# Designing a minibinder against MraZ

An isoleucine on a loop of the bacterial transcriptional regulator MraZ touches both helices of the 65-residue minibinder studied here. Around it, the target offers hydrophobic surfaces, tyrosines and charged side chains. All structures and outcomes below are computed predictions, with no binding measurements behind them.

Target sequence: MFLGRFTHAIDDKGRLAIPARFREAFRGQGVLTRGIDRCLTLYPMDSWQPLAEKVSSLSISDPDARAFRRMVFAEATVVEFDRQGRILLPPELRAYAGLEREAIVVGVHSYVEIWSPENWAAQAELLAAEGPSIAQRLATLI

Starting binder: SAAARRLRAFLYFRAEIQADEAMEIVREAARRRGGLSPEKEREAHEIILRYLQRQADRTVEELEQ

Here is the predicted structure of the unmutated complex.
């Protein structure tokens, strides 16, 4: 389980150190993808495999399913941790998430999110505005 | 655009996955209160999924601009 928030620098080659307390779960590699909210997500391989199986079960005889499957796997990148616990962030993924010199690394239970400080701040404002309504609706069901 | 439609489709796929994961947290929170009926599970899942889809739409619109 991943918890906590950390701020780390992105070096001039696009490498980002993953917090030491998160590294063991990845066992030296992870799958990096686009997040919903203009962030990146980093999955342990064990967490990625069920997602990949769900996509791989789509019929290959359907042209739309083939295109979608291709898109999903092309959007995912396997990254390996170096000896210092860093991963290389591909340029196109950095651009998607607005990552430049710093990243906020957040544990989100079963995966890790990687945010630019600017996008993290914008998300915090959105959550403050919309979060109470969502939480209230869910609380009436629990 | 075609690129925006592909990104939206991908992010909607991500929303399905994250909604399923979030439901595990909701079920755990509800367990100490006797769990959720199937109807309440479906309702909670829809609330979460629609929220995530709104976020995906917002992202696509922002990047289109």
């Amino acid at each position: 389980m991943f918890l906590g928030r950390f701020t780390h620098a992105i070096d001039d080659k696009g490498r980002l150190a993953i917090p030491a307390r998160f590294r063991e779960a990845f066992r030296g590699q992870g799958v990096l993808t686009r997040g919903i909210d203009r962030c990146l997500t980093l999955y342990p391989m064990d967490s990625w495999q069920p997602l990949a199986e769900k996509v791989s079960s789509l019929s290959i005889s359907d042209p739309d399913a083939r295109a979608f499957r291709r898109m999903v796997f092309a959007e995912a990148t396997v990254v390996e941790f170096d000896r210092q616990g860093r991963i290389l962030l591909p340029p196109e993924l950095r651009a998607y998430a607005g990552l430049e010199r710093e990243a906020i690394v957040v544990g989100v239970h079963s995966y890790v999110e990687i945010w630019s400080p600017e996008n993290w701040a914008a998300q915090a404002e959105l959550l403050a505005a919309e979060g109470p309504s969502i939480a209230q609706r869910l609380a009436t069901l629990i | 655009s075609a690129a925006a439609r592909r990104l939206r489709a991908f992010l909607y796929f991500r929303a399905e996955i994250q909604a399923d994961e979030a439901m595990e947290i909701v079920r755990e929170a509800a367990r100490r209160r006797g769990g959720l009926s199937p109807e309440k599970e479906r309702e909670a899942h829809e609330i979460i999924l629609r929220y995530l889809q709104r976020q995906a739409d917002r992202t696509v619109e922002e990047l289109e601009q």

Each step makes substitutions in the template, the best binder so far. They carry forward only if the variant comes out ahead.

1. Ala15Asp, Val26Glu and Ala29Met together come out far behind in the prediction. In the template's first helix, Val26 rests against target Ile142, while Ala15 and Ala29 graze target Ile36 and Ile142, respectively. The variant cannot be placed reliably, so its contacts are unknown. Putting carboxylates beside hydrophobic side chains is a plausible cost.

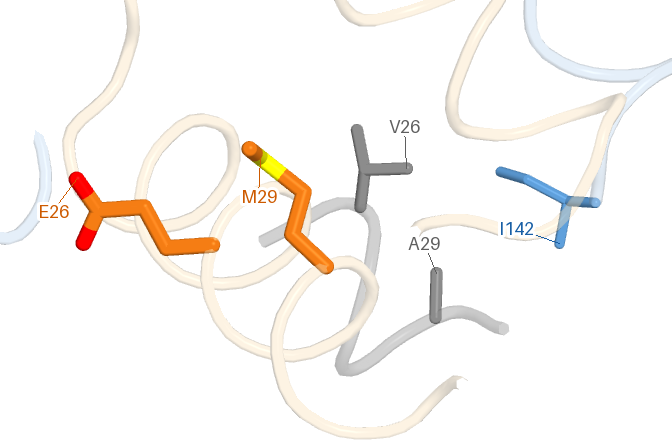
Val26Glu and Ala29Met near target Ile142, with the variant overlaid on the template's pose, old side chains in gray, new ones in orange and the target in blue. Dashes in these pictures mark polar contacts in a single prediction; the text counts only contacts that most of the models share.

2. Gln55His comes out ahead in the prediction and enters the template. On the second helix, glutamine hydrogen-bonds to target Asp37. Histidine keeps that bond, adds one to target Glu130 and lies against target Leu126; binder Tyr51 also gains contact with Glu130. A side chain that can donate hydrogen bonds and take on positive charge probably suits this acidic patch.

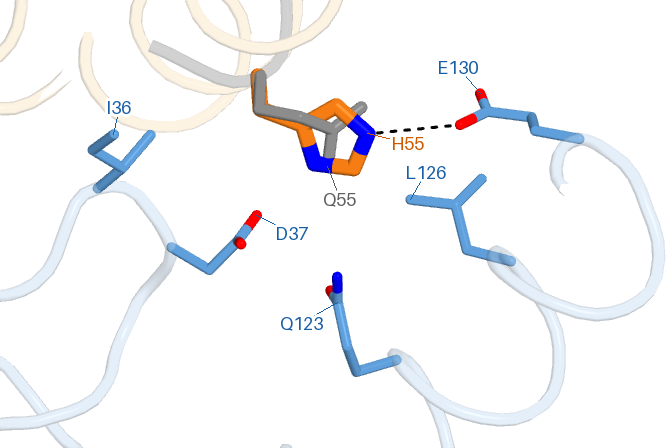
Gln55His among target Asp37, Leu126 and Glu130.

3. With Glu21Asp, Ser37Thr and Leu63Phe, the design falls behind. Binder Asp21 forms hydrogen bonds to target His109 and Ser110, where glutamate only brushes the surface, and binder loop position 37 has no lasting contact either way. Phe63, however, gives up leucine's packing against target Arg38 and Tyr96, and binder Leu7 loses Tyr96 too. These losses may outweigh the new bonds.

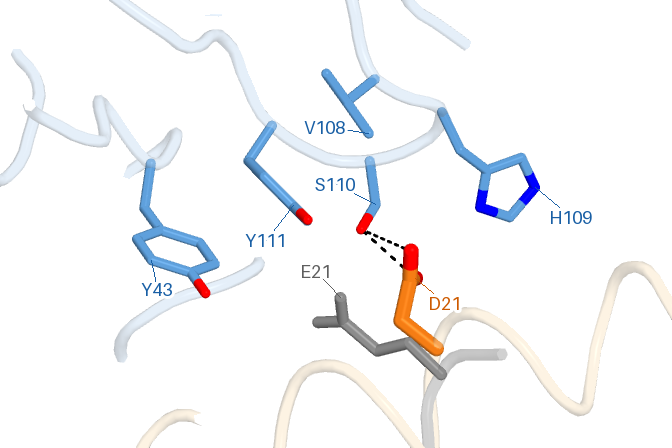
Glu21Asp beside target His109, Ser110 and Tyr111.

4. The prediction puts Glu62Arg behind the template. Near the binder's C-terminus, glutamate lightly touches target Arg38. Arginine finds no stable partner, and binder Thr59 loses its packing against Arg38 as well. Repulsion between like charges is a likely explanation.

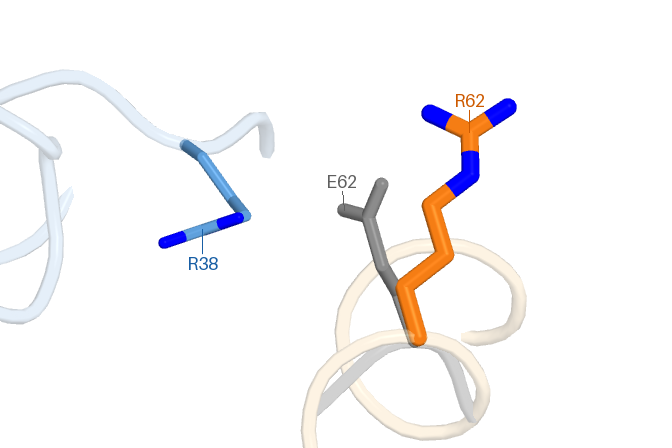
Glu62Arg near target Arg38.

5. Arg14Met, Leu36Pro and Glu43Leu come out ahead, and all join the template. Binder Met14 gives up arginine's hydrogen bonds to target Thr33, Thr41, Tyr43 and the Arg34 backbone, but still lies against target Ile36 and Tyr43. Binder Leu43 meets target Leu141, as glutamate does, and Pro36 in the binder loop stays peripheral. Nonpolar side chains may be cheaper to bury here than charges, although no substitution can be credited individually.

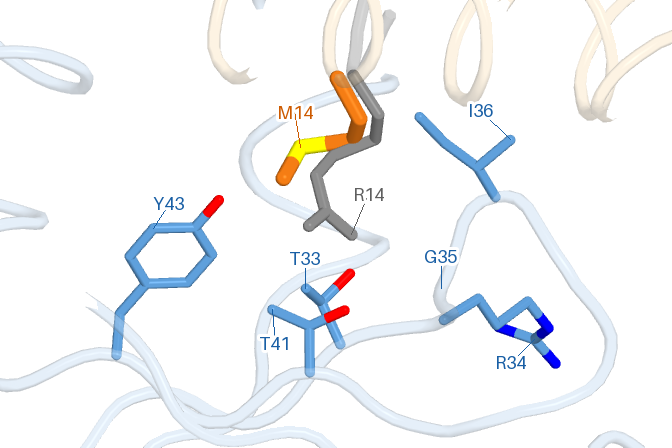
Arg14Met among target Thr33, Ile36, Thr41 and Tyr43.

6. Combining Ile25Leu, Lys40Phe and His55Met leaves the variant behind in the prediction. Binder positions 25 and 40 keep their respective partners, target His109 and Leu141. Met55 loses histidine's hydrogen bonds to target Asp37 and Glu130 and only skims the patch. That loss is a reasonable suspect, though packing against target Leu138 and Ile142 also suffers.

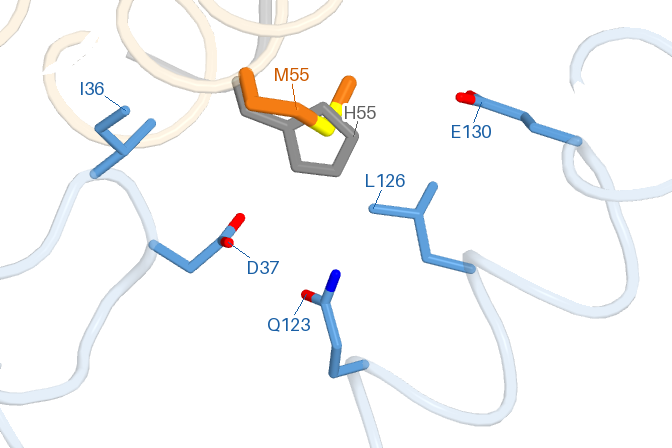
His55Met near target Asp37, Leu126 and Glu130.

7. Arg6His with His55Arg comes out about level, so the template stays. Binder position 6 only grazes target Met71 with either side chain. Arg55 trades histidine's contacts for a salt bridge to target Asp37, which may be a comparable way to serve the acidic patch.

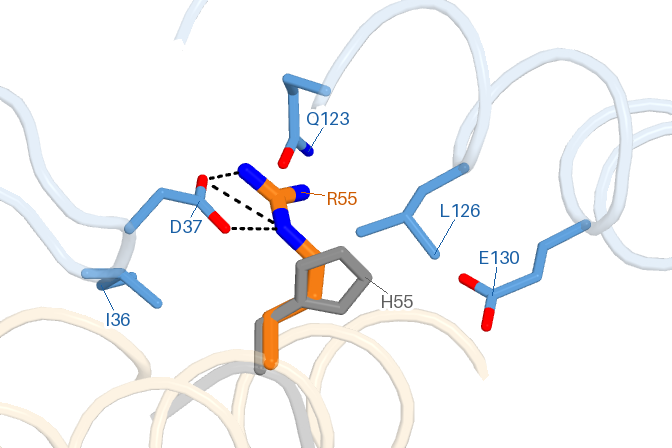
His55Arg beside target Ile36, Asp37 and Glu130.

8. Ala15Arg alone comes out behind. Both side chains make only glancing contact with target Ile36, so the local contacts do not explain the result. Elsewhere, binder Val26 loses target Ile142, and binder Tyr51 loses a hydrogen bond to target Glu130, perhaps reflecting a small shift in the pose.

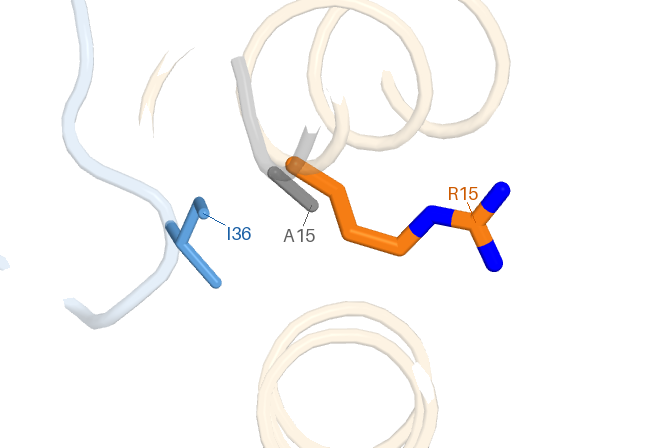
Ala15Arg next to target Ile36.

9. Leu7Tyr and Ala15Lys land behind the template in the prediction. Binder Tyr7 retains leucine's contact with target Tyr96, reaches target Glu75 and hydrogen-bonds to target Arg34. Lys15, like alanine, hardly meets target Ile36, while neighboring binder Met14 loses its hold on that residue. Given step 8, lysine may be the liability, but its effect cannot be separated from tyrosine's.

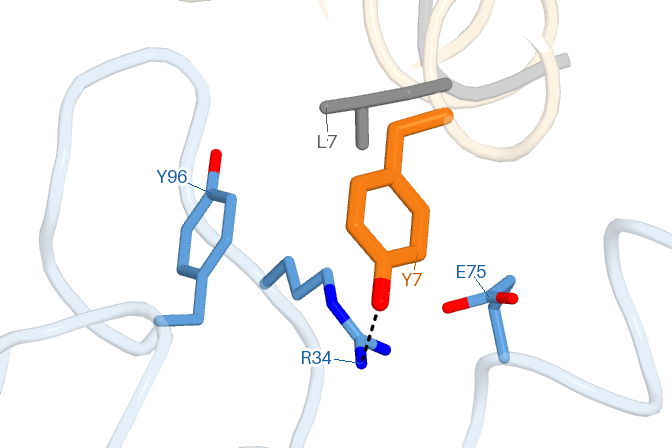
Leu7Tyr among target Arg34, Glu75 and Tyr96.

10. The variant carrying Phe10Ile, Ala15Leu and Ala56Ile comes out far behind. The binder's Phe10 ring spans target Thr33, Met71, Val72 and Glu75, whereas isoleucine reaches only Val72 and Glu75. Binder Ile56 gains packing against target Ile36, which Leu15 merely brushes. Binder Phe13 changes partners and Gln18 loses its bond to target Tyr111, suggesting that the substitutions together reseat the first helix.

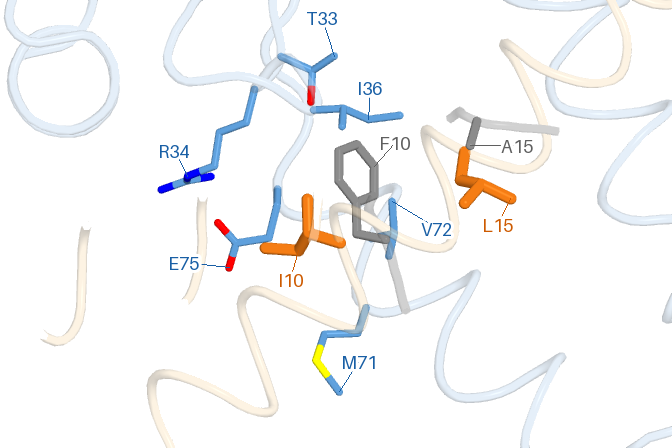
Phe10Ile and Ala15Leu with target Thr33, Ile36, Met71, Val72 and Glu75.

11. Gln18Met, Ala56Met and Arg58Met put the design far behind in the prediction. Binder Met18 settles against target Ile36 in place of glutamine's hydrogen bond to target Tyr111. Met58 forfeits arginine's salt bridge to target Glu130, and position 56 remains marginal. Methionine cannot reproduce these polar interactions, which may account for the drop.

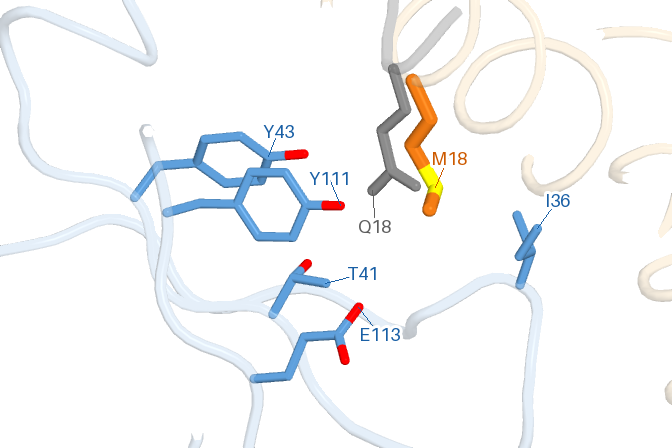
Gln18Met near target Ile36, Tyr43 and Tyr111.

12. Ala9Val plus Arg58His roughly ties with the template and is not kept. Valine fits more closely than alanine against target Phe68 and Met71, while His58 loses arginine's contacts with target Leu126 and Glu130. Gain and loss may cancel, or both may be minor. The binder's Arg58 salt bridge thus looks dispensable here, which casts suspicion on the other substitutions in step 11.

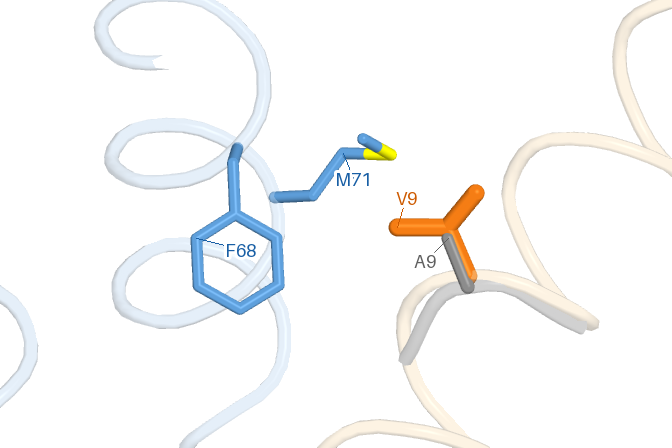
Ala9Val beside target Phe68 and Met71.

13. On its own, His55Arg comes out about even, and histidine stays. A salt bridge to target Asp37 again replaces hydrogen bonds to target Asp37 and Glu130. Bridging both acids therefore seems unnecessary when the side chain pairs with Asp37 by charge.

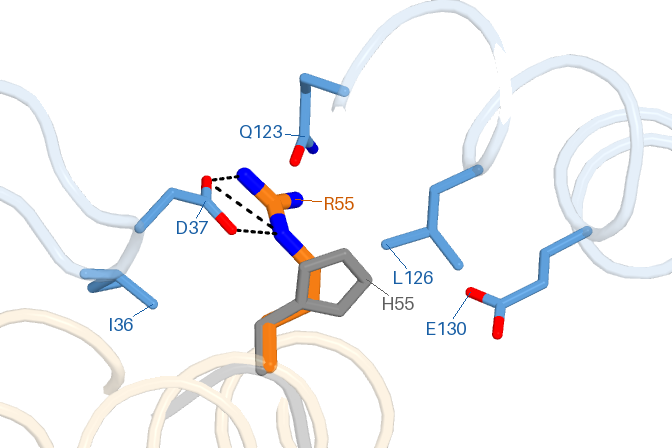
His55Arg with target Asp37, Leu126 and Glu130.

14. The prediction places Leu7Val with Leu63Glu behind. In the template, both binder leucines lean on target Tyr96. The shorter Val7 contacts target Arg34 instead, and Glu63 forms a salt bridge with target Arg38 but leaves Tyr96. The new charge pair apparently does not repay the lost hydrophobic packing.

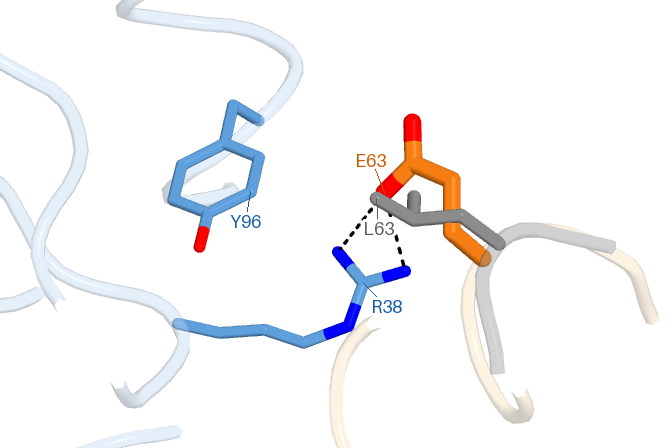
Leu63Glu near target Arg38 and Tyr96.

15. Glu21Asp and Pro36Leu come out ahead in the prediction, giving a new template. Glutamate bonds to target Ser110 and rests on target Tyr111; the shorter aspartate bonds to both His109 and Ser110 in the target loop. Leu36 restores the binder's original loop residue, and binder Arg33 regains target Ile142. Either substitution could contribute. Asp21 makes the same bonds in step 3, suggesting that its companions or the earlier template hold it back there.

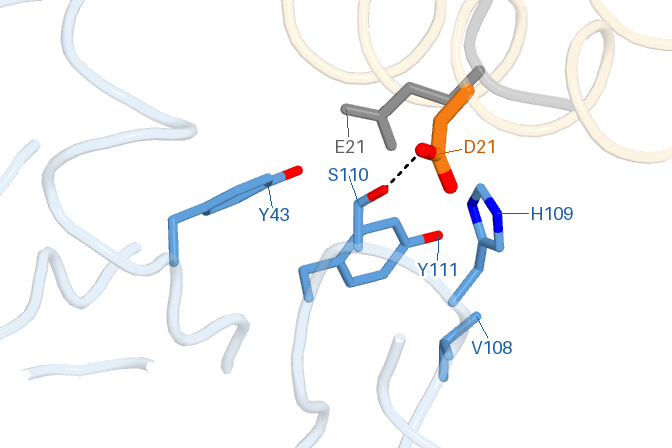
Glu21Asp among target His109, Ser110 and Tyr111.

16. Arg6Tyr, Phe10Leu and His55Arg together come out behind. Binder Tyr6 gains packing against target Met71 and a hydrogen bond to target Glu75, and Arg55 again pairs with target Asp37. Leu10 loses the phenyl ring's contacts with target Thr33 and Val72. Since His55Arg is neutral in step 13, losing that ring is a plausible cause, though Tyr6 is not cleared.

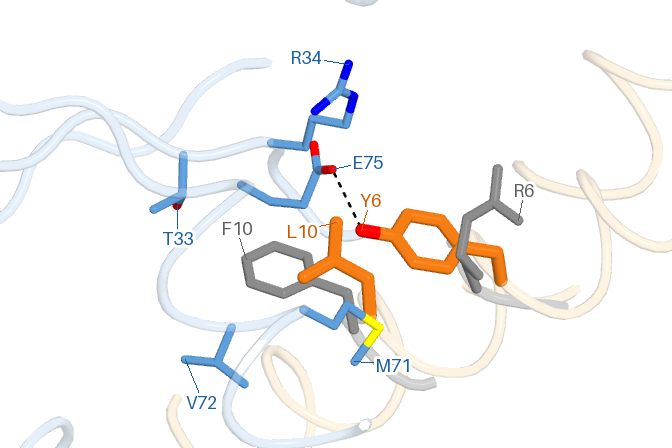
Phe10Leu and Arg6Tyr with target Thr33, Met71, Val72 and Glu75.

The best design overall is the template from step 15, which comes out far ahead of the start and has a confidently predicted interface. It carries Arg14Met, Glu21Asp, Glu43Leu and Gln55His.

Final binder: SAAARRLRAFLYFMAEIQADDAMEIVREAARRRGGLSPEKERLAHEIILRYLQRHADRTVEELEQ

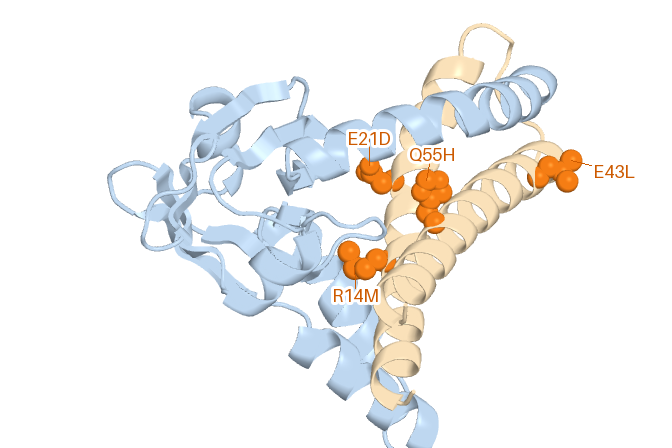
The final complex, with the target in pale blue, the binder in pale orange and side chains that differ from the start as orange spheres.

Against MraZ, the predictions favor broad hydrophobic contact. Binder Phe10 and Phe13 cover the surface around target Val72, Met14 meets target Ile36 and Tyr43, and Leu7 and Leu63 rest on target Tyr96. Binder Val26 and Leu43 cover the target's C-terminal Ile142 and Leu141.

They also favor well-placed polar groups on the binder: histidine or arginine at 55 facing target Asp37, glutamine at 18 for target Tyr111, and aspartate at 21 for target His109 and Ser110. Among these preferences, only the one at position 55 is supported by single substitutions.

The predictions disfavor arginine at binder positions 15 and 62. Less certainly, they argue against other replacements for Ala15, an aliphatic side chain in place of Phe10, methionine at 18 or 55, and giving up the leucines that meet target Tyr96.